Researcher: The target is the chemotaxis protein CheW from Geomonas: MANDLQIVAGKAQQLLQLVTFHVGGEGYAVEVASVREIMRLPVITSLPNAPAYVDGIINLRGGVIPIISLRERFGLCAVENDSHTRIMVMTVGEKVVGFRVDAVSEVIRVPQGQLQPPPPLVAAGGGRQCVTGVIDRGERLLIVIDPEQLLLLSELDWEAHAA

The starting design is an 85-residue minibinder: SKRLRELLREYDRAMKEWNRFARKYARFLKDAFRAIREARESGDKGFLIRVKKAANARFSRELHRQPKLVLRWARIVRAIRKVLA

The two are predicted to dock like this:
């Protein structure tokens, strides 16, 4: 029923809708459209021979979902999980991936004009920047990221499987 | 003012660091994609796995730096705006 022109026009007037979260003491955000669900830390089945940044897998309603530690992906030191630790289950390209983060805070809505793009990575080509912008929320800056760029050179050849 | 001049000097340093990062990052990506492509074309699966692992290890370091550099830039911009307000 909705057509692409109506959707585009709505987005041109639209607020950015972002899920905010924390990794390593910094605030981050991703577009809500990429997030399928947020869950508490489940029992994760470790995988021998997986890259260090892969915690393992979970079974989510019959689908096998890999879990990525964002701390490890960013090369930060590991910390113990606690009651705030969350898994953000996201659609990244054609894959479904869970990102383990220190905490998930809230969904916010900000005008697109408040997104301050960083200086471009001219020689890297468009769309290959992990950080797509910064939002000034007064007391804190939020780093908006593109999760597809987090997995750009990924060794994840396996896909989520519906059982 | 003295504070503004200090902030502008910090801004210049942050932009120089960003530009160095941008050049290194672009070169890294070009080299990594080329190395992976060549390894895939070789047909040697063991070699492809090793090349991907090496590329990903370095890529993790580049991912670490990007948000830090952007935050440094953004904090300086915010500080300058406060002085000019």
């Amino acid at each position: 029923m909705a057509n692409d022109l109506q959707i585009v026009a709505g987005k041109a007037q639209q607020l950015l809708q972002l899920v905010t979260f924390h990794v390593g003491g910094e605030g981050y955000a991703v577009e809500v459209a990429s997030v399928r669900e947020i869950m508490r830390l489940p029992v994760i089945t470790s995988l021998p021979n997986a890259p260090a940044y892969v915690d393992g897998i979970i079974n989510l309603r019959g689908g096998v979902i890999p879990i990525i530690s964002l701390r490890e992906r960013f090369g930060l030191c590991a910390v113990e999980n606690d009651s705030h630790t969350r898994i953000m289950v996201m659609t990244v390209g054609e894959k479904v991936v869970g990102f383990r983060v220190d905490a998930v805070s809230e969904v916010i809505r900000v005008p697109q004009g408040q997104l301050q793009p960083p200086p471009p990575l001219v020689a890297a080509g468009g769309g290959r920047q992990c950080v797509t912008g910064v939002i000034d929320r007064g007391e804190r800056l939020l780093i908006v990221i593109d999760p597809e760029q987090l997995l750009l050179l990924s060794e994840l050849d396996w896909e989520a499987h519906a059982a | 003012s003295k504070r503004l001049r200090e902030l502008l000097r910090e801004y210049d340093r942050a932009m120089k660091e960003w530009n160095r990062f941008a050049r290194k990052y672009a070169r890294f990506l070009k080299d990594a994609f080329r190395a992976i492509r060549e390894a895939r074309e070789s047909g040697d699966k063991g070699f492809l796995i090793r090349v991907k692992k090496a590329a990903n290890a370095r890529f993790s370091r580049e991912l670490h730096r990007q948000p830090k550099l952007v935050l440094r830039w953004a904090r300086i911009v915010r500080a300058i705006r406060k002085v000019l307000a």

How does it sit?

Modeller: Every structure and outcome here is computed rather than measured. Two binder helices meet CheW. Helix 1 follows the target loop around Pro119 and Leu121 and reaches Leu152 and Leu153. Helix 2 covers the target's hydrophobic Val131, Leu141 and Ile143, flanked by polar contacts with Tyr53, Arg73 and Asp136.

Researcher: What does Lys53→Ala + Arg78→Gln do in the binder's helix 2?

Modeller: It is predicted to be neutral, so the parent stays. Position 53 only grazes target Glu155 either way. Gln78 trades a salt bridge with target Asp136 for a hydrogen bond and keeps the bond to Gly138's backbone, suggesting the charge is dispensable.

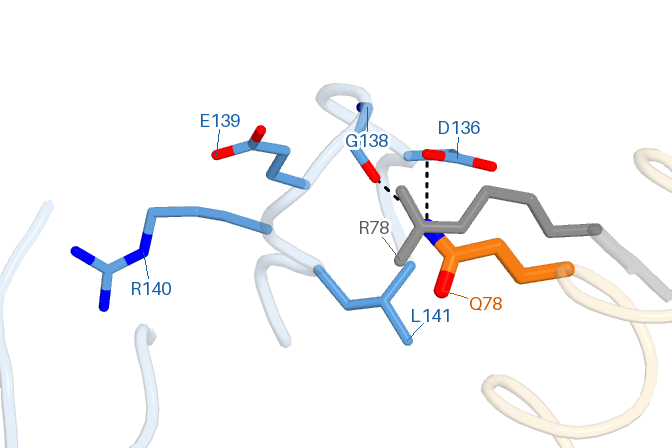
Arg78→Gln near target Asp136, Gly138 and Leu141, with the old side chain gray, the new orange and target residues blue. Only one of the repeated predictions is pictured each time, with dashes for its possible hydrogen bonds; some don't hold up in repeat predictions, and the text doesn't count them.

Researcher: And Phe59→Lys + Leu63→Gly, midway along that helix?

Modeller: That ranks worse. Lys59 hydrogen-bonds to target Gln149 but gives up Arg73 and Leu152, while Gly63 hardly reaches target Arg73 and Cys130. The binder shifts, and helix 1 loses target Leu152 and Leu153. Removing so much hydrophobic bulk is the likely cause.

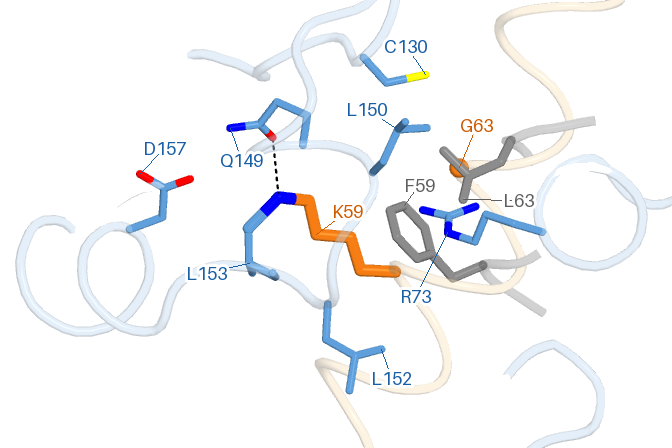
Phe59→Lys + Leu63→Gly near target Arg73, Cys130, Gln149 and Leu153.

Researcher: What about Phe59→Arg alone?

Modeller: A predicted loss. The ring rests against target Arg73, Leu152 and Leu153, whereas arginine makes only glancing contacts. A flexible, charged chain probably suits this leucine patch poorly.

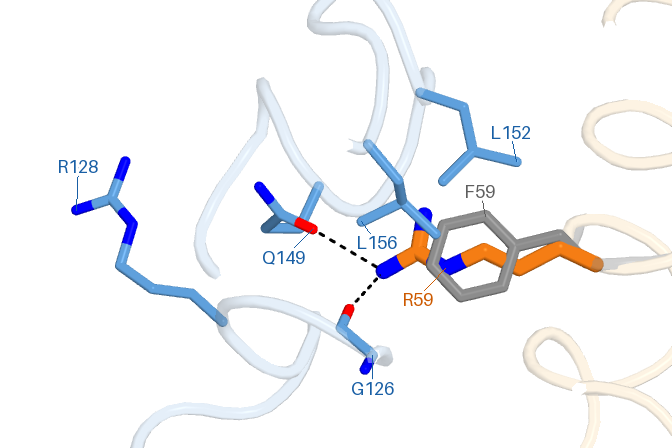
Phe59→Arg near target Arg128, Gln149 and Leu152, with the old binder overlaid on the new pose.

Researcher: How does Ala32→Thr + Ala55→Pro fare, one in each helix?

Modeller: It is expected to hurt. Both alanines skim target Leu153. Thr32 finds target Leu156, but Pro55 has no stable partner, the pose moves, and binder Asn56 loses its hydrogen bond to target Tyr53. Proline may distort helix 2, though its effect is not isolated.

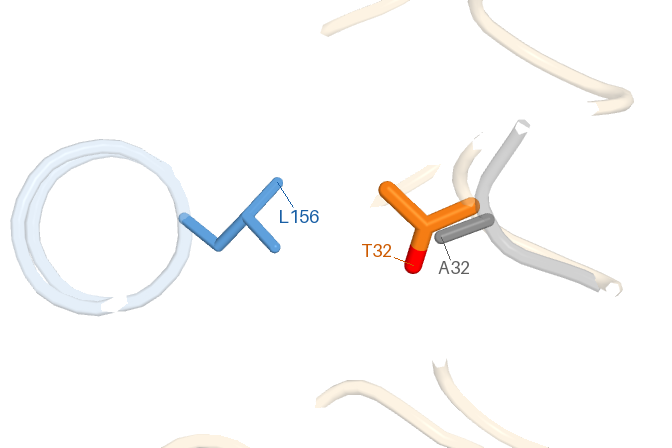
Ala32→Thr near target Leu156, with the old binder overlaid on the new pose.

Researcher: And Ala26→Gly + Leu29→Pro in helix 1?

Modeller: This design ranks far worse. In the parent, Ala26 touches target Ala123 and Ala124, and Leu29 touches target Arg128. The variant cannot be placed reliably. Both replacements tend to destabilize helices, so either could be responsible.

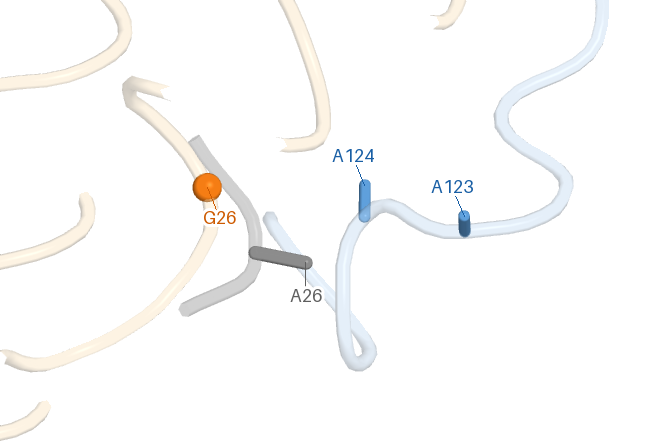
Ala26→Gly near target Ala123 and Ala124.

Researcher: What comes of Lys52→Val in helix 2?

Modeller: It is predicted to be tolerated, without displacing the parent. Lysine brushes target Glu155, while valine lies against Leu156 and Asp157. Binder Asn56 exchanges a hydrogen bond to target Arg73 for one to Ser154's backbone, so gains and losses may cancel.

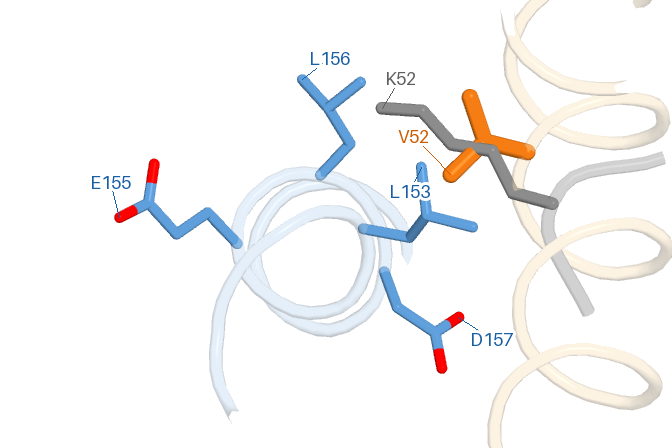
Lys52→Val near target Glu155, Leu156 and Asp157.

Researcher: And Ala26→Ser + Trp73→His, across both helices?

Modeller: The ranking hardly moves. Ser26 hydrogen-bonds to the backbone of target Val122. Trp73 spans target Pro117, Pro118 and Pro119, but the smaller histidine reaches only Pro119. The new bond may offset the reduced coverage.

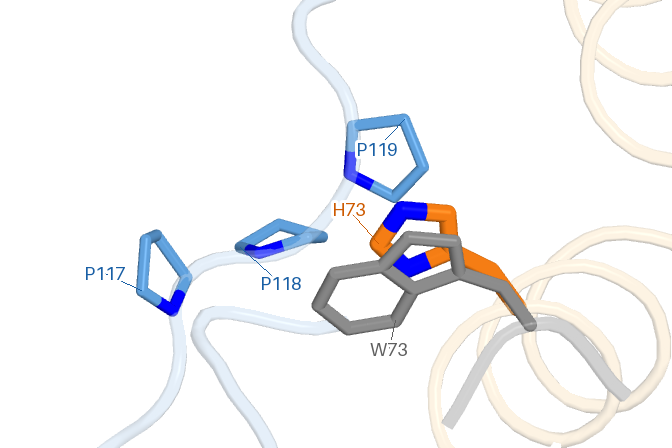
Trp73→His beside target Pro117, Pro118 and Pro119.

Researcher: What about His64→Leu + Val70→Pro in helix 2?

Modeller: A large predicted loss, with no dependable placement. The parent's His64 hydrogen-bonds to the backbone of target Phe74, and its Val70 sits against target Pro118 and Val131. Leucine's side chain cannot make that bond, and proline may kink the helix; their effects cannot be separated.

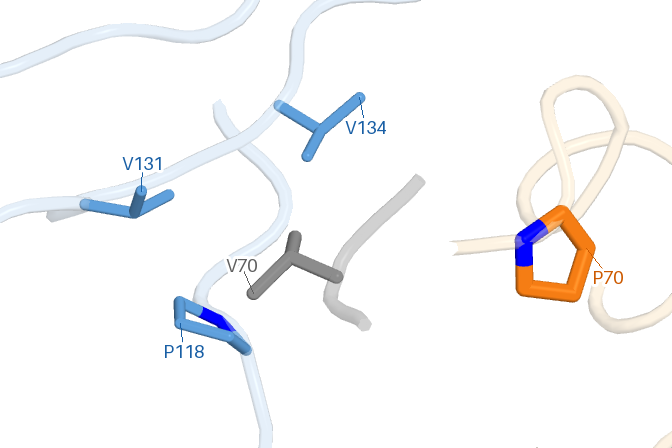
Val70→Pro near target Pro118, Val131 and Val134, with the variant overlaid on the parent's pose.

Researcher: How does Lys52→Val + Phe59→Tyr do?

Modeller: It ranks better and becomes the parent. Val52 meets target Ala160. Tyr59 keeps a ring against target Leu152 and Leu153 and adds a hydrogen bond to Gln149's backbone. Since valine alone is neutral, the added hydroxyl probably matters, perhaps in concert with it.

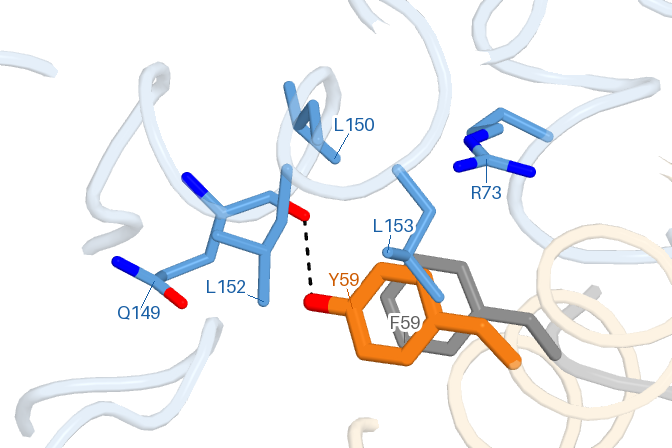
Phe59→Tyr near target Gln149, Leu152 and Leu153.

Researcher: On that parent, what does Lys53→Arg + Arg78→Leu do?

Modeller: It ranks about the same and is not kept. Position 53, previously unengaged, bonds to target Asn49's backbone and forms a salt bridge with Asp157. Leu78 still touches target Asp136 but loses the salt bridge and the Gly138 bond. One end may compensate for the other.

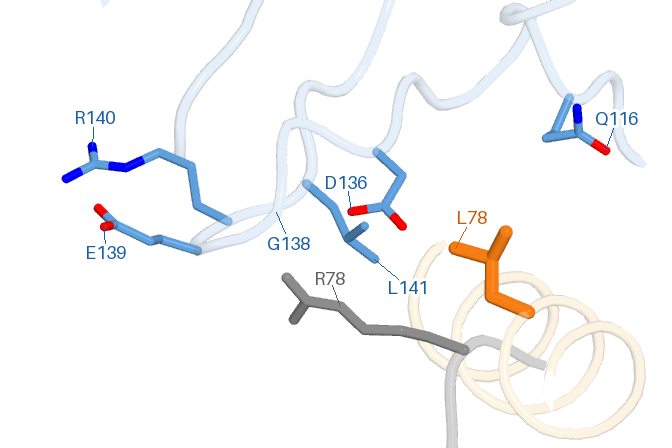
Arg78→Leu near target Asp136, Gly138 and Leu141.

Researcher: And Arg81→Val, near the end of helix 2?

Modeller: It is predicted to be deleterious. Arginine hydrogen-bonds to target Gln116, while valine makes no lasting contact. This position seems to need reach and a polar tip.

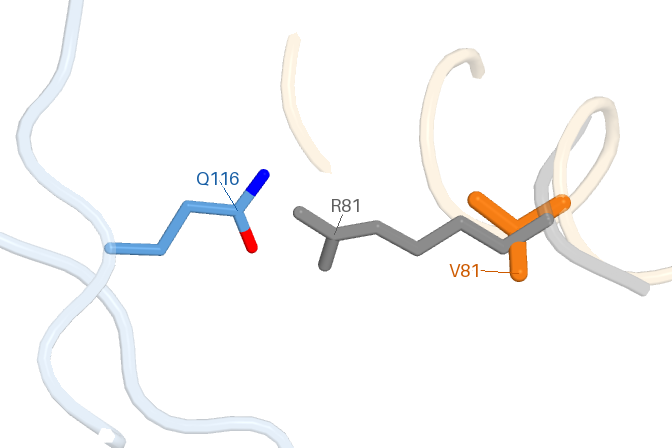
Arg81→Val near target Gln116.

Researcher: What about Met15→Asp in helix 1?

Modeller: That is expected to hurt. Methionine leans on target Pro119, and aspartate loses the contact. A short, charged side chain is probably a poor partner for proline's nonpolar ring.

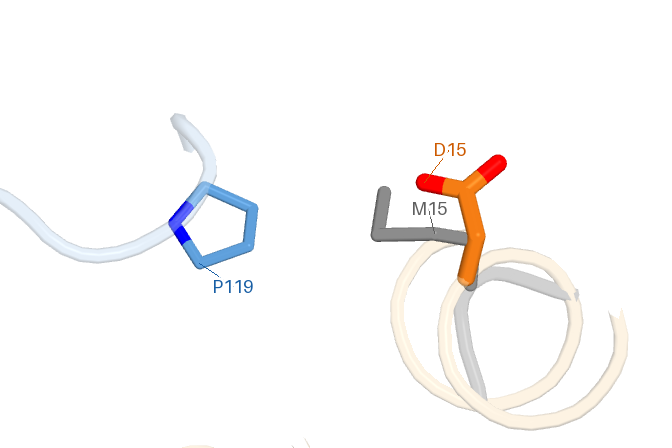
Met15→Asp near target Pro119.

Researcher: And Asn56→Tyr in helix 2?

Modeller: It ranks far worse. Asparagine hydrogen-bonds to target Tyr53 and touches Leu153; tyrosine bonds to both Tyr53 and Arg73 but leaves Leu153. Elsewhere, contacts with target Pro118, Val122 and Gln149 disappear. The bulky ring may disturb the fit, but the contacts do not explain so large a drop.

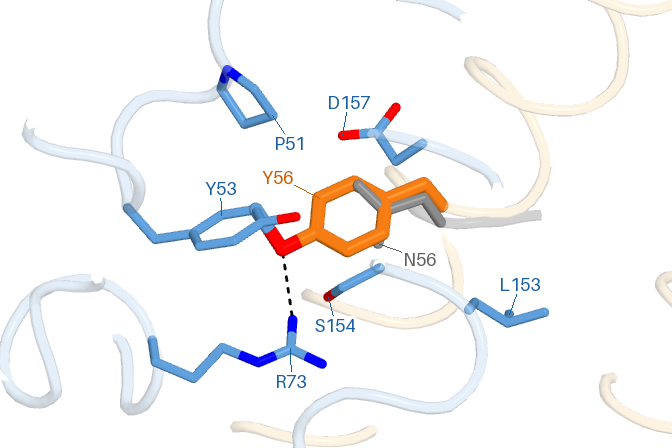
Asn56→Tyr near target Tyr53, Arg73 and Asp157.

Researcher: What does Phe28→Asp do in helix 1?

Modeller: It is a predicted gain and gives the new parent. Phenylalanine touches target Leu153, whereas aspartate has no regular partner. Binder Gln66 gains contact with target Val131. The ring appears dispensable, but the contacts offer no clear reason for the improvement.

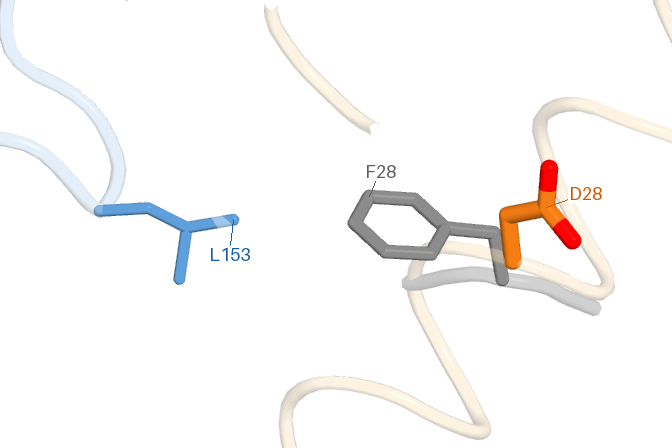
Phe28→Asp near target Leu153.

Researcher: What about Val52→Lys, restoring the starting residue?

Modeller: It is predicted to be damaging, so valine stays. Here valine rests on target Leu156, while lysine merely grazes Leu153, and helix 1 loses contacts with target Pro118, Val122 and Arg128. The two residues tie in the starting design, so valine's value apparently depends on the other replacements.

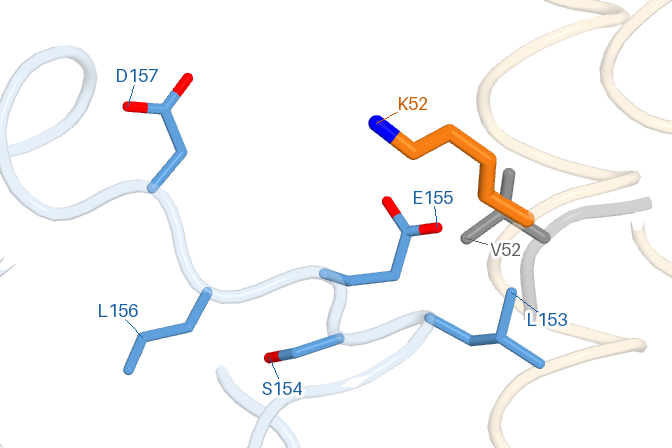
Val52→Lys near target Leu153, Glu155 and Leu156.

Researcher: And Ala14→Phe + Pro67→Phe, one in each helix?

Modeller: The pair is predicted to be beneficial and is carried forward. Position 14 goes from no stable contact to brushing target Pro119. Pro67 touches target Phe74 and Val131; Phe67 keeps both and adds Tyr28, Cys130, Ile143 and Ile145. Filling this hydrophobic patch and removing a helix proline plausibly help, though neither replacement is tested alone.

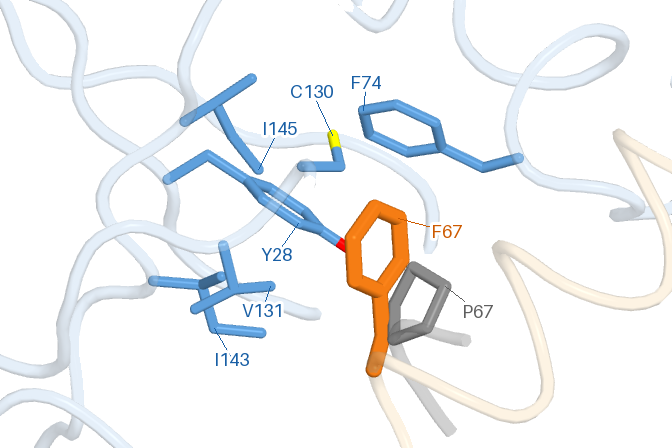
Pro67→Phe among target Tyr28, Phe74, Cys130, Val131, Ile143 and Ile145.

Researcher: How does Arg40→His fare in helix 1?

Modeller: It is predicted to be neutral, and the parent stands. Histidine loses arginine's salt bridge with target Glu155, and helix 1's contacts with target Arg128 go too, while binder Ser60 settles against target Arg73. That salt bridge seems to contribute little.

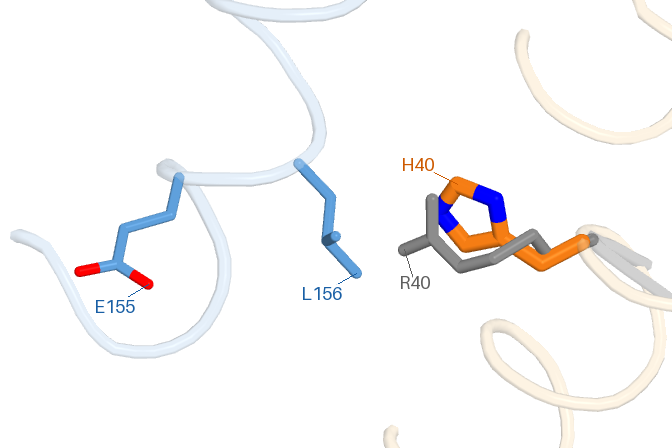
Arg40→His near target Glu155 and Leu156.

Researcher: Which design is best overall?

Modeller: The one carrying Ala14→Phe + Phe28→Asp + Lys52→Val + Phe59→Tyr + Pro67→Phe. It ranks far better than the start, with a confidently predicted interface: SKRLRELLREYDRFMKEWNRFARKYARDLKDAFRAIREARESGDKGFLIRVVKAANARYSRELHRQFKLVLRWARIVRAIRKVLA

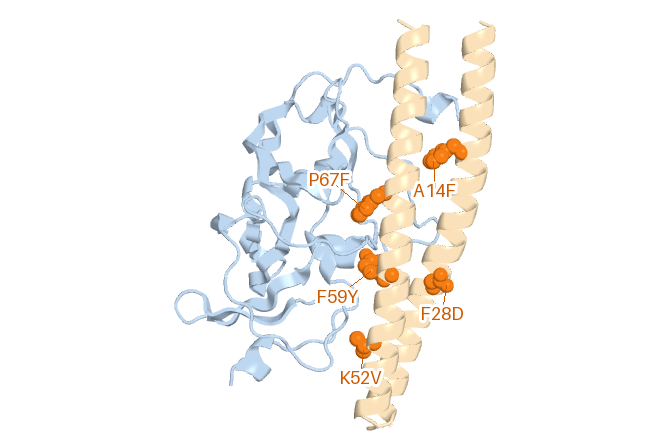
The final complex, with the target pale blue, the binder pale orange and side chains that differ from the start as orange spheres.

Researcher: What does this target want from a binder?

Modeller: The predictions favor two intact helices with a largely hydrophobic face. On helix 1, Met15, Trp18 and Tyr25 cover the target's Pro119 to Leu121 loop. On helix 2, Phe67, Val70 and Leu71 cover the patch around target Val131 and Ile143, and Trp73 lies along the target's prolines. Binder position 59 suits an aromatic ring against target Leu152 and Leu153, preferably tyrosine, with valine at 52.

Among the binder's polar positions, they favor compact asparagine at 56 and a long hydrogen-bond donor at 81, while the salt bridges from 40 and 78 look optional and aspartate outranks phenylalanine at 28. They argue against aspartate at 15, positive charge at 59, a bulky ring at 56, and new prolines or glycines within the helices, although that last warning rests on paired replacements.